# Substitutions in a nanobody against the thioesterase THEM4

The target was the acyl-coenzyme A thioesterase THEM4 from Desulfuromonadia.

Target sequence: MLVKGVPFSAENHSHCVMCGELNPLSLRLNFVPDGSGAVSAFFQGNVLLQGYDGILHGGVISALLDSAMTHCLFHRKIEAVTGELLVKFAAPVPYNVWLTVRGWLVSATPPLHVLKAELLQAGAVMASADAKFMQRYQYNGQY

Starting nanobody (VHH), numbered sequentially along the chain: QVQLVESGGGLVQPGRSLRLSCAASGYISSDSPKAWYRQAPGKQRELVASIMGNGETNYADSVKGRFTISRDNGKNTVYLQMNSLKPEDTAVYYCNVNASGYWGQGTQVTVSS

Backbone model:
């Protein structure tokens, strides 16, 4: 029986395009606490994730950042949906390099959670996000 | 699929050292990140140390200065040297090359007087 939140949302998140094990298109991101107060995952893109030739699609970058923050909340046993996502793109990212994506909690006034995320290439921040998440409370499987 | 076998765990007294090894079968790119994770009973799995393709290393705050990750790309092996062990280092240790969502059985490290 899976516990909601951690790791936990596998039953209602198993088809996620970013982390789901049952989605054949899944990027299979594996977010774990990294000992800095954040959760992080390693990621390498591929030719199918390009925007402009040679460059990782900005929408994929945005999804990576969103996933990091979502999983930060999952590790705290909080299910939430993204209410606002602001992404800043600092530099173009090649589609085929190894990246670290990390997310951390800034503040919480439930049901509102404020988070940040970063996408790093060789220690340099290539993109970042600020987001507001709204906690879900399940009752009879309804929002 | 790459198979990973962790070894080198055991029962040791606080202040002692252990060296963990992770041998990989199958192809692993020298560019891929390699990492050690640990999971204590009742706790979440956490990143302990990582080494990137360019040689850059990163450590969890709780192990900085005590643990050292290293690799031998010619032998498809990654190591974790653990010095000055503390009871809070007690966990099952897993290695992973970050293209795998599957975890092996790991190697148990127990630090106890």
């Amino acid at each position: 029986m899976l516990v909601k939140g951690v790791p936990f949302s596998a039953e209602n998140h198993s088809h996620c395009v970013m982390c789901g094990e049952l989605n054949p298109l899944s990027l299979r991101l594996n977010f774990v606490p990294d000992g800095s107060g954040a959760v992080s995952a390693f990621f390498q893109g591929n030719v199918l994730l390009q925007g402009y030739d040679g460059i990782l699609h900005g929408g994929v970058i945005s999804a990576l950042l969103d996933s990091a923050m979502t999983h930060c909340l999952f590790h705290r046993k909080i299910e939430a949906v993204t209410g606002e996502l602001l992404v800043k793109f600092a530099a173009p990212v090649p589609y085929n390099v190894w990246l670290t994506v990390r997310g951390w909690l800034v503040s919480a006034t439930p049901p509102l959670h404020v988070l940040k995320a970063e996408l790093l290439q060789a220690g340099a921040v290539m993109a970042s996000a600020d987001a507001k998440f709204m906690q879900r409370y399940q009752y009879n499987g309804q929002y | 699929q790459v198979q990973l076998v962790e070894s080198g765990g055991g029962l040791v007294q606080p202040g002692r050292s252990l060296r963990l090894s992770c041998a990989a079968s199958g192809y692993i790119s020298s560019d891929s990140p390699k990492a050690w994770y640990r999971q204590a009973p009742g706790k979440q799995r956490e990143l302990v140390a990582s080494i990137m393709g360019n040689g850059e290393t990163n450590y969890a705050d709780s192990v900085k200065g005590r643990f050292t990750i290293s690799r031998d790309n010619g032998k498809n092996t990654v190591y974790l040297q653990m010095n000055s062990l503390k009871p809070e280092d007690t966990a099952v240790y897993y290695c992973n090359v970050n293209a795998s969502g599957y975890w092996g059985q790991g190697t148990q490290v127990t630090v106890s007087s």

All structures were generated by computer, and the effects on binding were predicted from those modelled interfaces rather than measured.

## 1. P33->V

The first candidate carried P33->V in the nanobody's CDR1 and was predicted to bind more weakly than the starting design. The proline had rested against the target's aromatic residues F42 and W98, whereas the valine variant could not be placed reliably on the target. Valine is also nonpolar, but it lacks the ring that restrains proline's backbone and fits well against aromatic faces, and either property may have mattered. The starting design remained the running best.

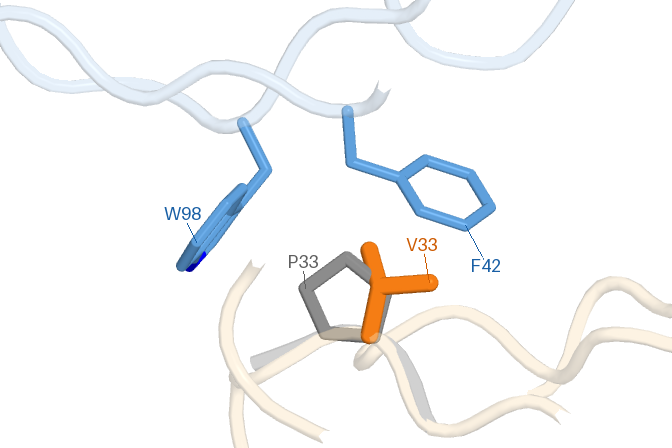
P33->V is laid onto the earlier design's pose, with the old side chain in gray, the new one in orange and target residues F42 and W98 in blue. In every panel, a dashed line is a polar contact in that particular model; only those that persist from model to model count as bonds in the text.

## 2. S32->F

With S32->F, also in CDR1, the nanobody was predicted to bind much more weakly. The small serine had lain against target W98, and with phenylalanine no dependable pose emerged. Aromatic rings can stack favorably, but this position probably lacked room for one. The substitution was discarded.

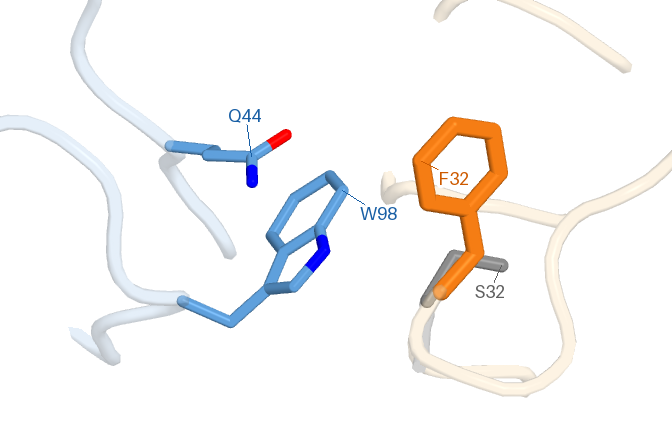
S32->F is overlaid on the earlier pose beside target residues Q44 and W98.

## 3. A99->E

The CDR3 substitution A99->E gave a candidate predicted to bind more weakly. Alanine had only grazed target W98, and the glutamate variant's placement was uncertain. A longer, charged side chain may have been difficult to keep hydrated near that aromatic surface. Alanine stayed in the running best.

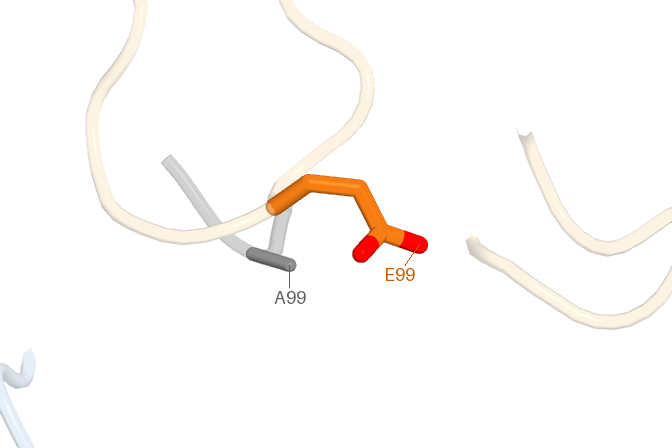
A99->E is shown in close-up, with no target residue near enough to be drawn.

## 4. E56->Q

A candidate bearing E56->Q in CDR2 was predicted to bind much more tightly. Glutamate had made only glancing contact with the target's loop residues A122 and G123, but glutamine formed a hydrogen bond to the backbone of G123. The two side chains are similar in size, yet the neutral amide can donate a hydrogen bond to a backbone carbonyl, which the charged carboxylate cannot. That difference plausibly explained the gain.

Elsewhere, nanobody A60 settled against target G35, while nanobody Q44 lost its hydrogen bond to the backbone of target H75. This candidate became the running best.

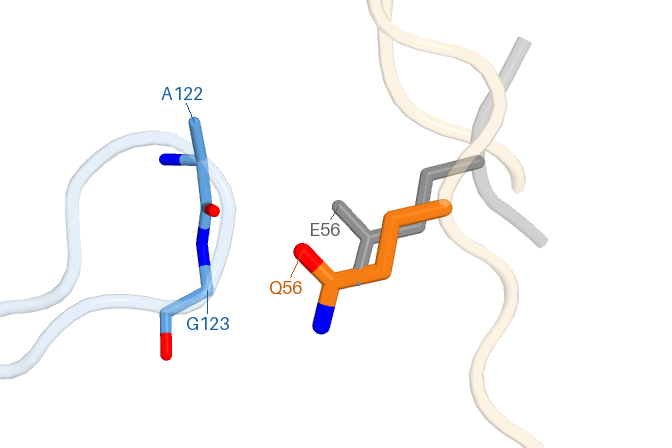
E56->Q is shown with target residues A122 and G123.

## 5. S50->N

Adding S50->N in CDR2 produced a nanobody predicted to bind far more weakly than the running best. Serine had sat against F42, on a strand of the target, and the asparagine variant found no convincing binding position. Its larger polar group may have crowded the phenyl ring without finding a hydrogen-bonding partner. The substitution was dropped.

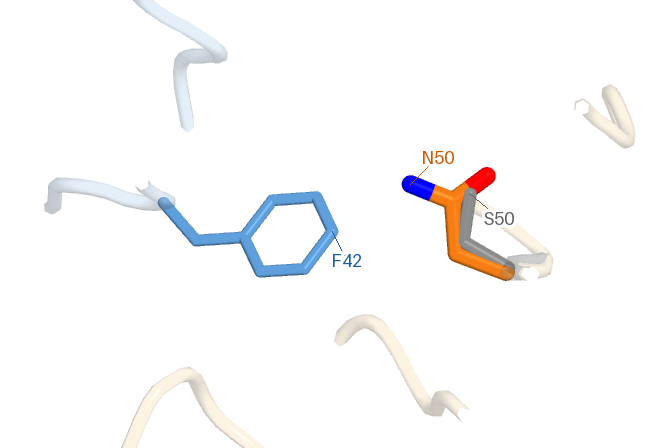
S50->N is superimposed on the earlier pose next to target F42.

## 6. D31->W

The next candidate, D31->W in CDR1, was predicted to bind much more weakly. Aspartate had been at the fringe of target W98, and the complex could not be modelled confidently with tryptophan in its place. So faint an original contact did not explain the loss, although the bulky ring might have disturbed the CDR1 loop. Aspartate was retained.

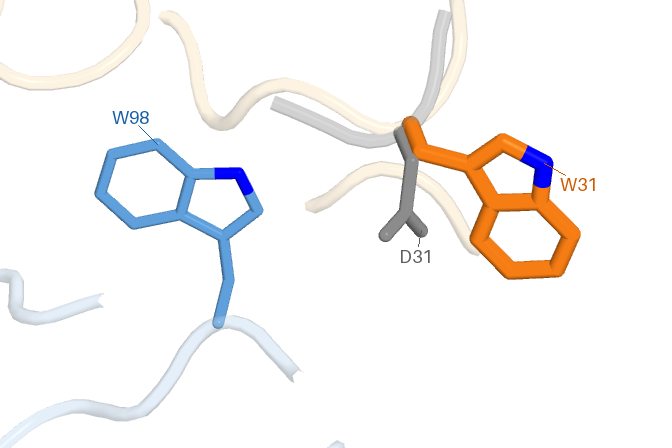
D31->W is laid onto the earlier pose near target W98.

## 7. A99->G

When A99->G removed a methyl group from CDR3, the nanobody was predicted to bind more tightly. In the running best, alanine had come to lie against target F42 and W98; glycine only brushed target N30 and F42. The gains appeared elsewhere. Nanobody S100 formed a backbone hydrogen bond to target N30, and nanobody Q44 regained its bond to the backbone of target H75, although nanobody S32 drew away from target W98.

Glycine's small size and flexibility may have let CDR3 settle more favorably, a reading consistent with the earlier loss from glutamate here. The new running best carried E56->Q and A99->G.

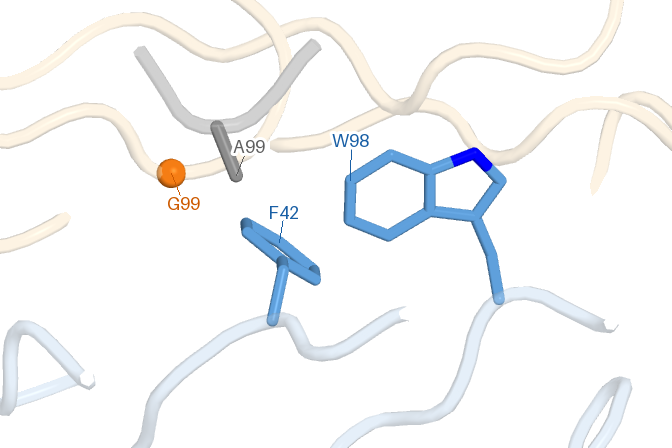
A99->G is shown with target residues F42 and W98.

## 8. P33->I

Introducing P33->I into CDR1 left the candidate predicted to bind far more weakly. Proline had maintained its contact with target F42 and W98, but isoleucine yielded no trustworthy pose. As with valine, a branched hydrocarbon seemed unable to stand in for the compact ring, and the running best was unchanged.

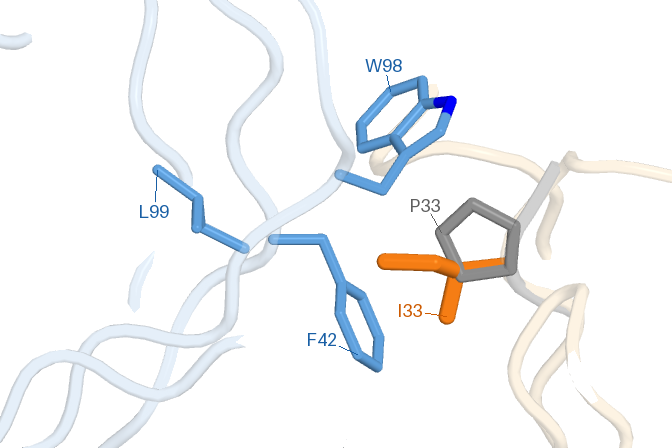
P33->I is overlaid on the earlier pose with target residues F42, W98 and L99.

## 9. S100->T

The CDR3 candidate S100->T was predicted to bind more weakly. Serine and threonine both made a backbone hydrogen bond to target N30, so the contacts did not account for the difference. Threonine's branching may have made the local loop shape less favorable. Serine was kept.

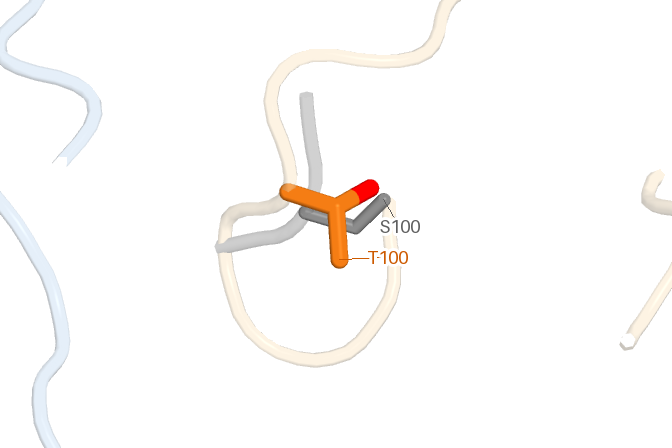
S100->T is shown in close-up, with no target residue within drawing distance.

## 10. S50->I

With S50->I in CDR2, the nanobody was predicted to bind much more weakly. By this stage serine made only light contact with target F42, and the isoleucine variant could not be positioned with confidence. Since polar asparagine and nonpolar isoleucine had both fared badly, added bulk or loss of the hydroxyl seemed a likelier cause than overall polarity. The candidate was set aside.

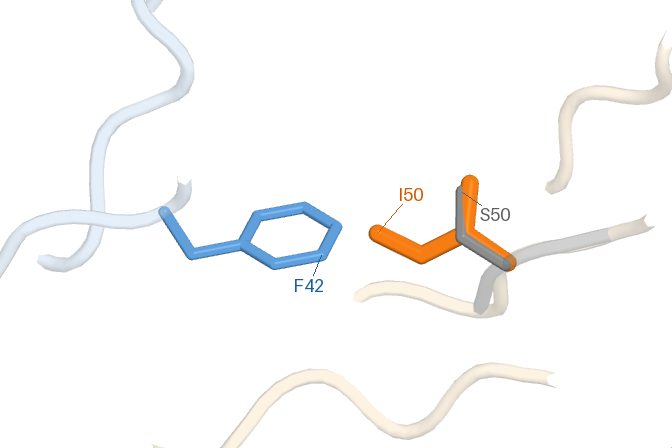
S50->I is placed on the earlier pose beside target F42.

## 11. S32->V

The substitution S32->V in CDR1 gave a nanobody predicted to bind far more weakly. Serine had only skimmed target W98 in the running best, and valine actually made fuller contact with it, so the contacts alone did not explain the result. Together with the phenylalanine outcome, it suggested that the loop needed a small or polar residue here more than extra hydrophobic contact. Serine remained.

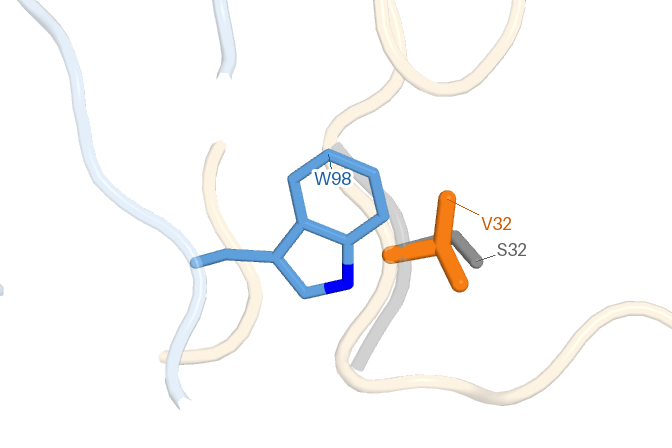
S32->V is shown next to target W98.

## 12. M52->L

A candidate with M52->L in CDR2 was predicted to bind much more weakly. Methionine had leaned against target F42, whereas leucine left the binding arrangement unresolved. Although the two are similar in size and both hydrophobic, methionine is unbranched and flexible, and its sulfur can interact favorably with aromatic rings. Leucine probably could not reproduce that fit and was not adopted.

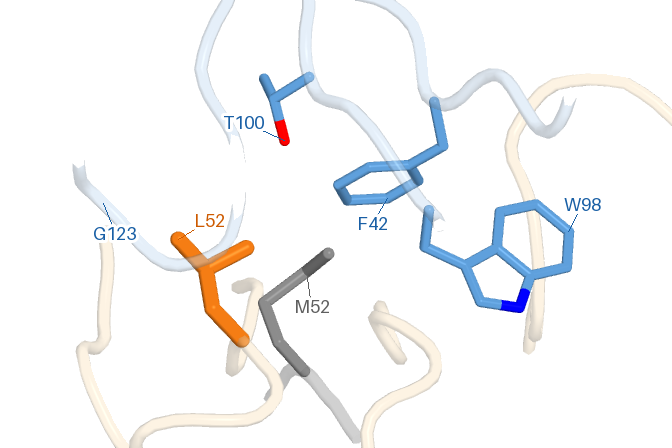
M52->L is shown with target residues F42, W98, T100 and G123.

## 13. G101->W

After the CDR3 substitution G101->W, the nanobody was predicted to bind more tightly. Glycine had scarcely reached target N30. Tryptophan nestled among the target's loop residues K4, P7, C19, E21, R28 and N30. It also formed hydrogen bonds to the backbone of target R28 and L29, and its own backbone bonded to that of target G5. Next door, nanobody Y102 gained contact with target L2 and K4, and nanobody W103 made a backbone-to-backbone hydrogen bond with target V3.

Tryptophan offers both a broad nonpolar face and a hydrogen-bond donor. It appeared to fill space that glycine had left empty and to anchor the end of CDR3 alongside the target's N-terminal segment. G101->W joined E56->Q and A99->G in the running best.

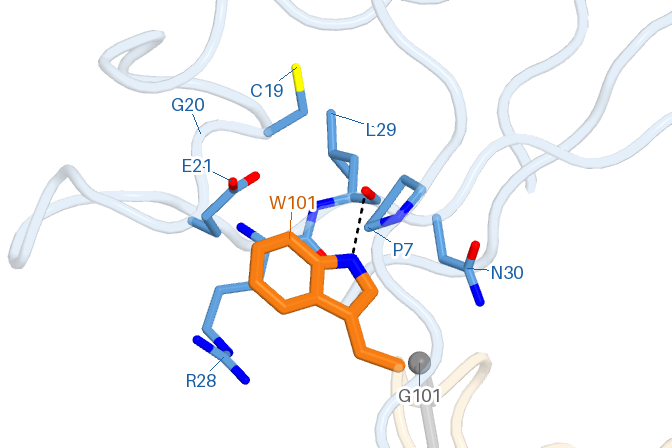
G101->W is shown among target residues P7, C19, G20, E21, R28, L29 and N30.

## 14. P33->G

The CDR1 candidate P33->G was predicted to bind far more weakly. Proline had still been seated against target F42 and W98, and no reliable complex was obtained with glycine. Removing the ring took away both contact surface and backbone restraint, either of which could have caused the loss. The running best kept its proline.

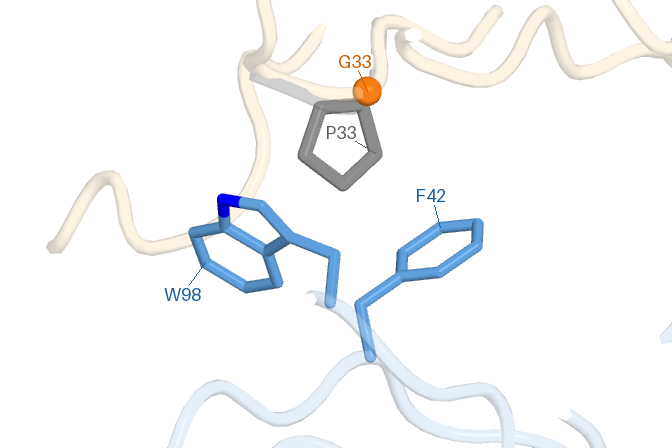
P33->G is laid onto the earlier pose beside target F42 and W98.

## 15. P33->M

At the same position, P33->M gave a candidate predicted to bind much more weakly. Where proline had met target F42 and W98, methionine's contacts could not be established because the pose was uncertain. Branched, minimal and long flexible replacements had now all lost ground, which pointed to a need for proline's particular shape or rigidity. The substitution was discarded.

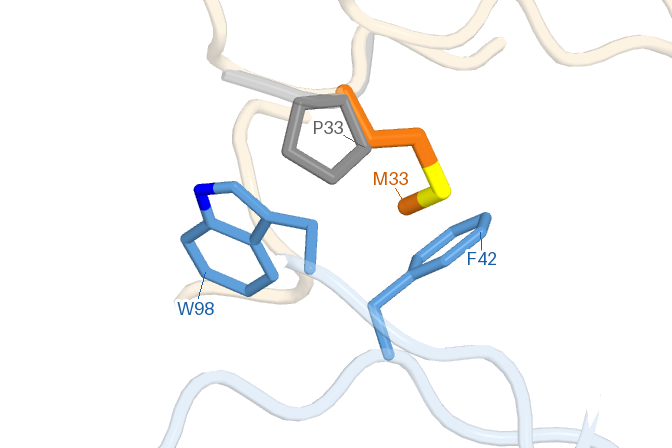
P33->M is superimposed on the earlier pose with target F42 and W98.

## 16. M52->V

With M52->V in CDR2, the nanobody was predicted to bind more weakly. Methionine had lain firmly against target F42, which the shorter valine hardly reached. Nanobody W101 picked up a contact with target G20, but nanobody Q44 lost its close fit against target H75, as did nanobody E46 against target P33. The valine and leucine results together suggested that a long, unbranched side chain suited F42, and methionine was retained.

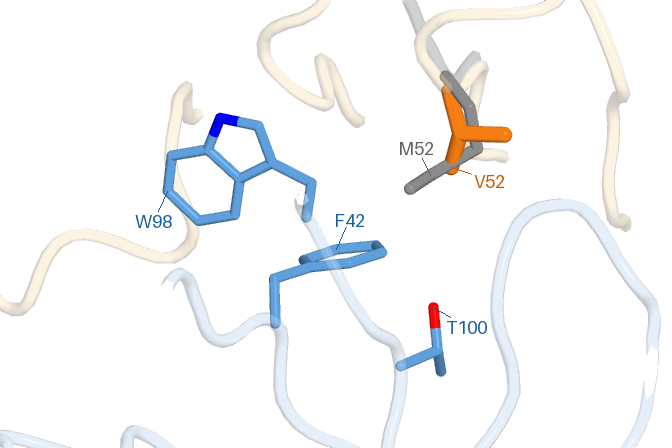
M52->V is shown with target residues F42, W98 and T100.

## 17. A35->Y

The substitution A35->Y in CDR1 produced a candidate predicted to bind far more weakly. Alanine had just reached target F42, and the tyrosine variant had no well-supported pose. The large ring may have collided with F42 or displaced the nanobody residues around it. Alanine stayed.

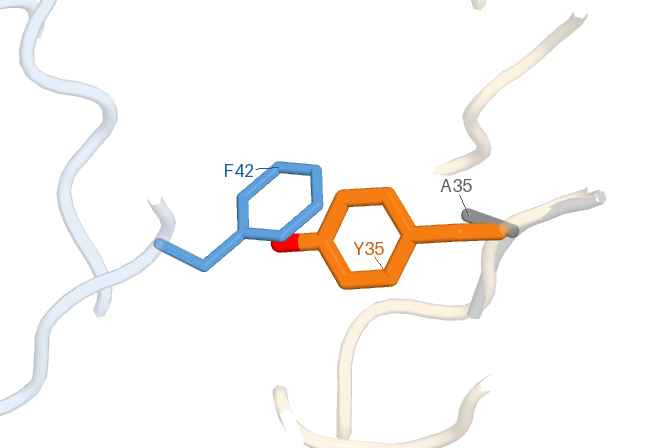
A35->Y is overlaid on the earlier pose near target F42.

## 18. S50->G

A nanobody carrying S50->G in CDR2 was predicted to bind much more weakly. Serine's contact with target F42 had been marginal, yet the glycine variant could not be placed dependably. Crowding could not explain this result. Because smaller and larger replacements had all done poorly, serine's size and hydroxyl may together have supported the local structure, though the target contacts did not show how. The substitution was not kept.

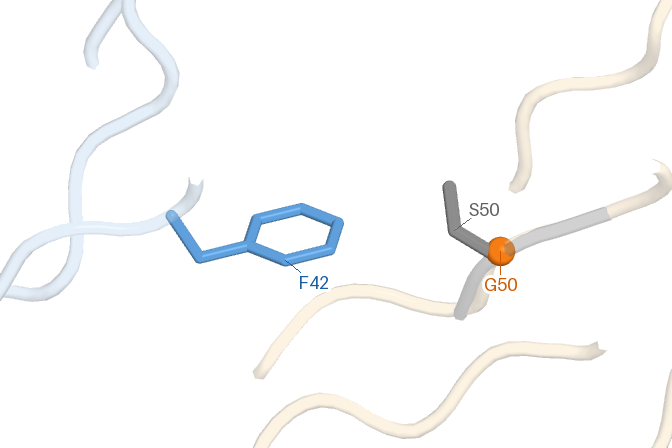
S50->G is laid onto the earlier pose next to target F42.

## The final design and what the target favored

The best design overall was candidate 13, which combined E56->Q, A99->G and G101->W. Its interface was modelled with confidence, and it was predicted to bind much more tightly than the starting nanobody.

Final sequence: QVQLVESGGGLVQPGRSLRLSCAASGYISSDSPKAWYRQAPGKQRELVASIMGNGQTNYADSVKGRFTISRDNGKNTVYLQMNSLKPEDTAVYYCNVNGSWYWGQGTQVTVSS

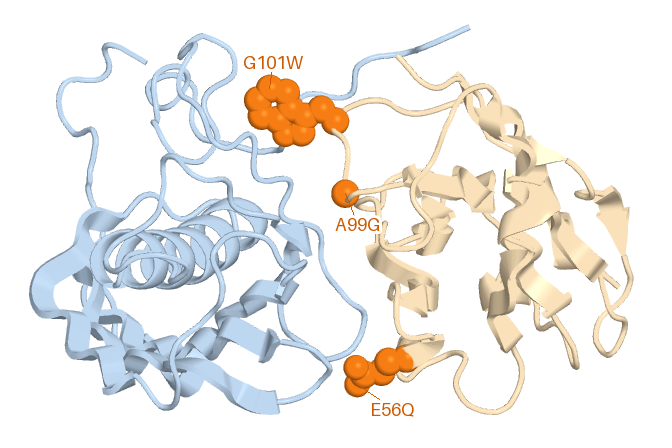
The whole final complex is shown with the target in pale blue, the nanobody in pale orange and the side chains that differ from the start as orange spheres.

The predictions favored preserving the fit around the target's aromatic F42 and W98. Nanobody P33 contacted both, M52 lay against F42, and N98 against W98. Proline's ring at position 33 and methionine's unbranched chain at 52 outperformed every replacement tried. Framework residues, which were not varied, extended the interface: nanobody Y37, E46, L47, A60 and D61 met the target loop from V32 to G35, and nanobody Q44 engaged target H75.

The predicted gains came with new contacts to the target's loops, often through backbone atoms. The favored nanobody residues were a neutral amide at 56 to bond with target G123, glycine at 99 and serine at 100, whose backbones both bonded to target N30 in the final model, and tryptophan at 101 to occupy the space near target P7, C19 and R28.

The predictions argued against adding bulk at nanobody positions 31, 32 and 35, replacing serine at 50, placing glutamate at 99, or introducing branched side chains at 52 and 100. Overall, they favored a binder that kept small, closely fitted residues around the aromatic patch, reached F42 with methionine, and placed its added aromatic bulk among the target's loops.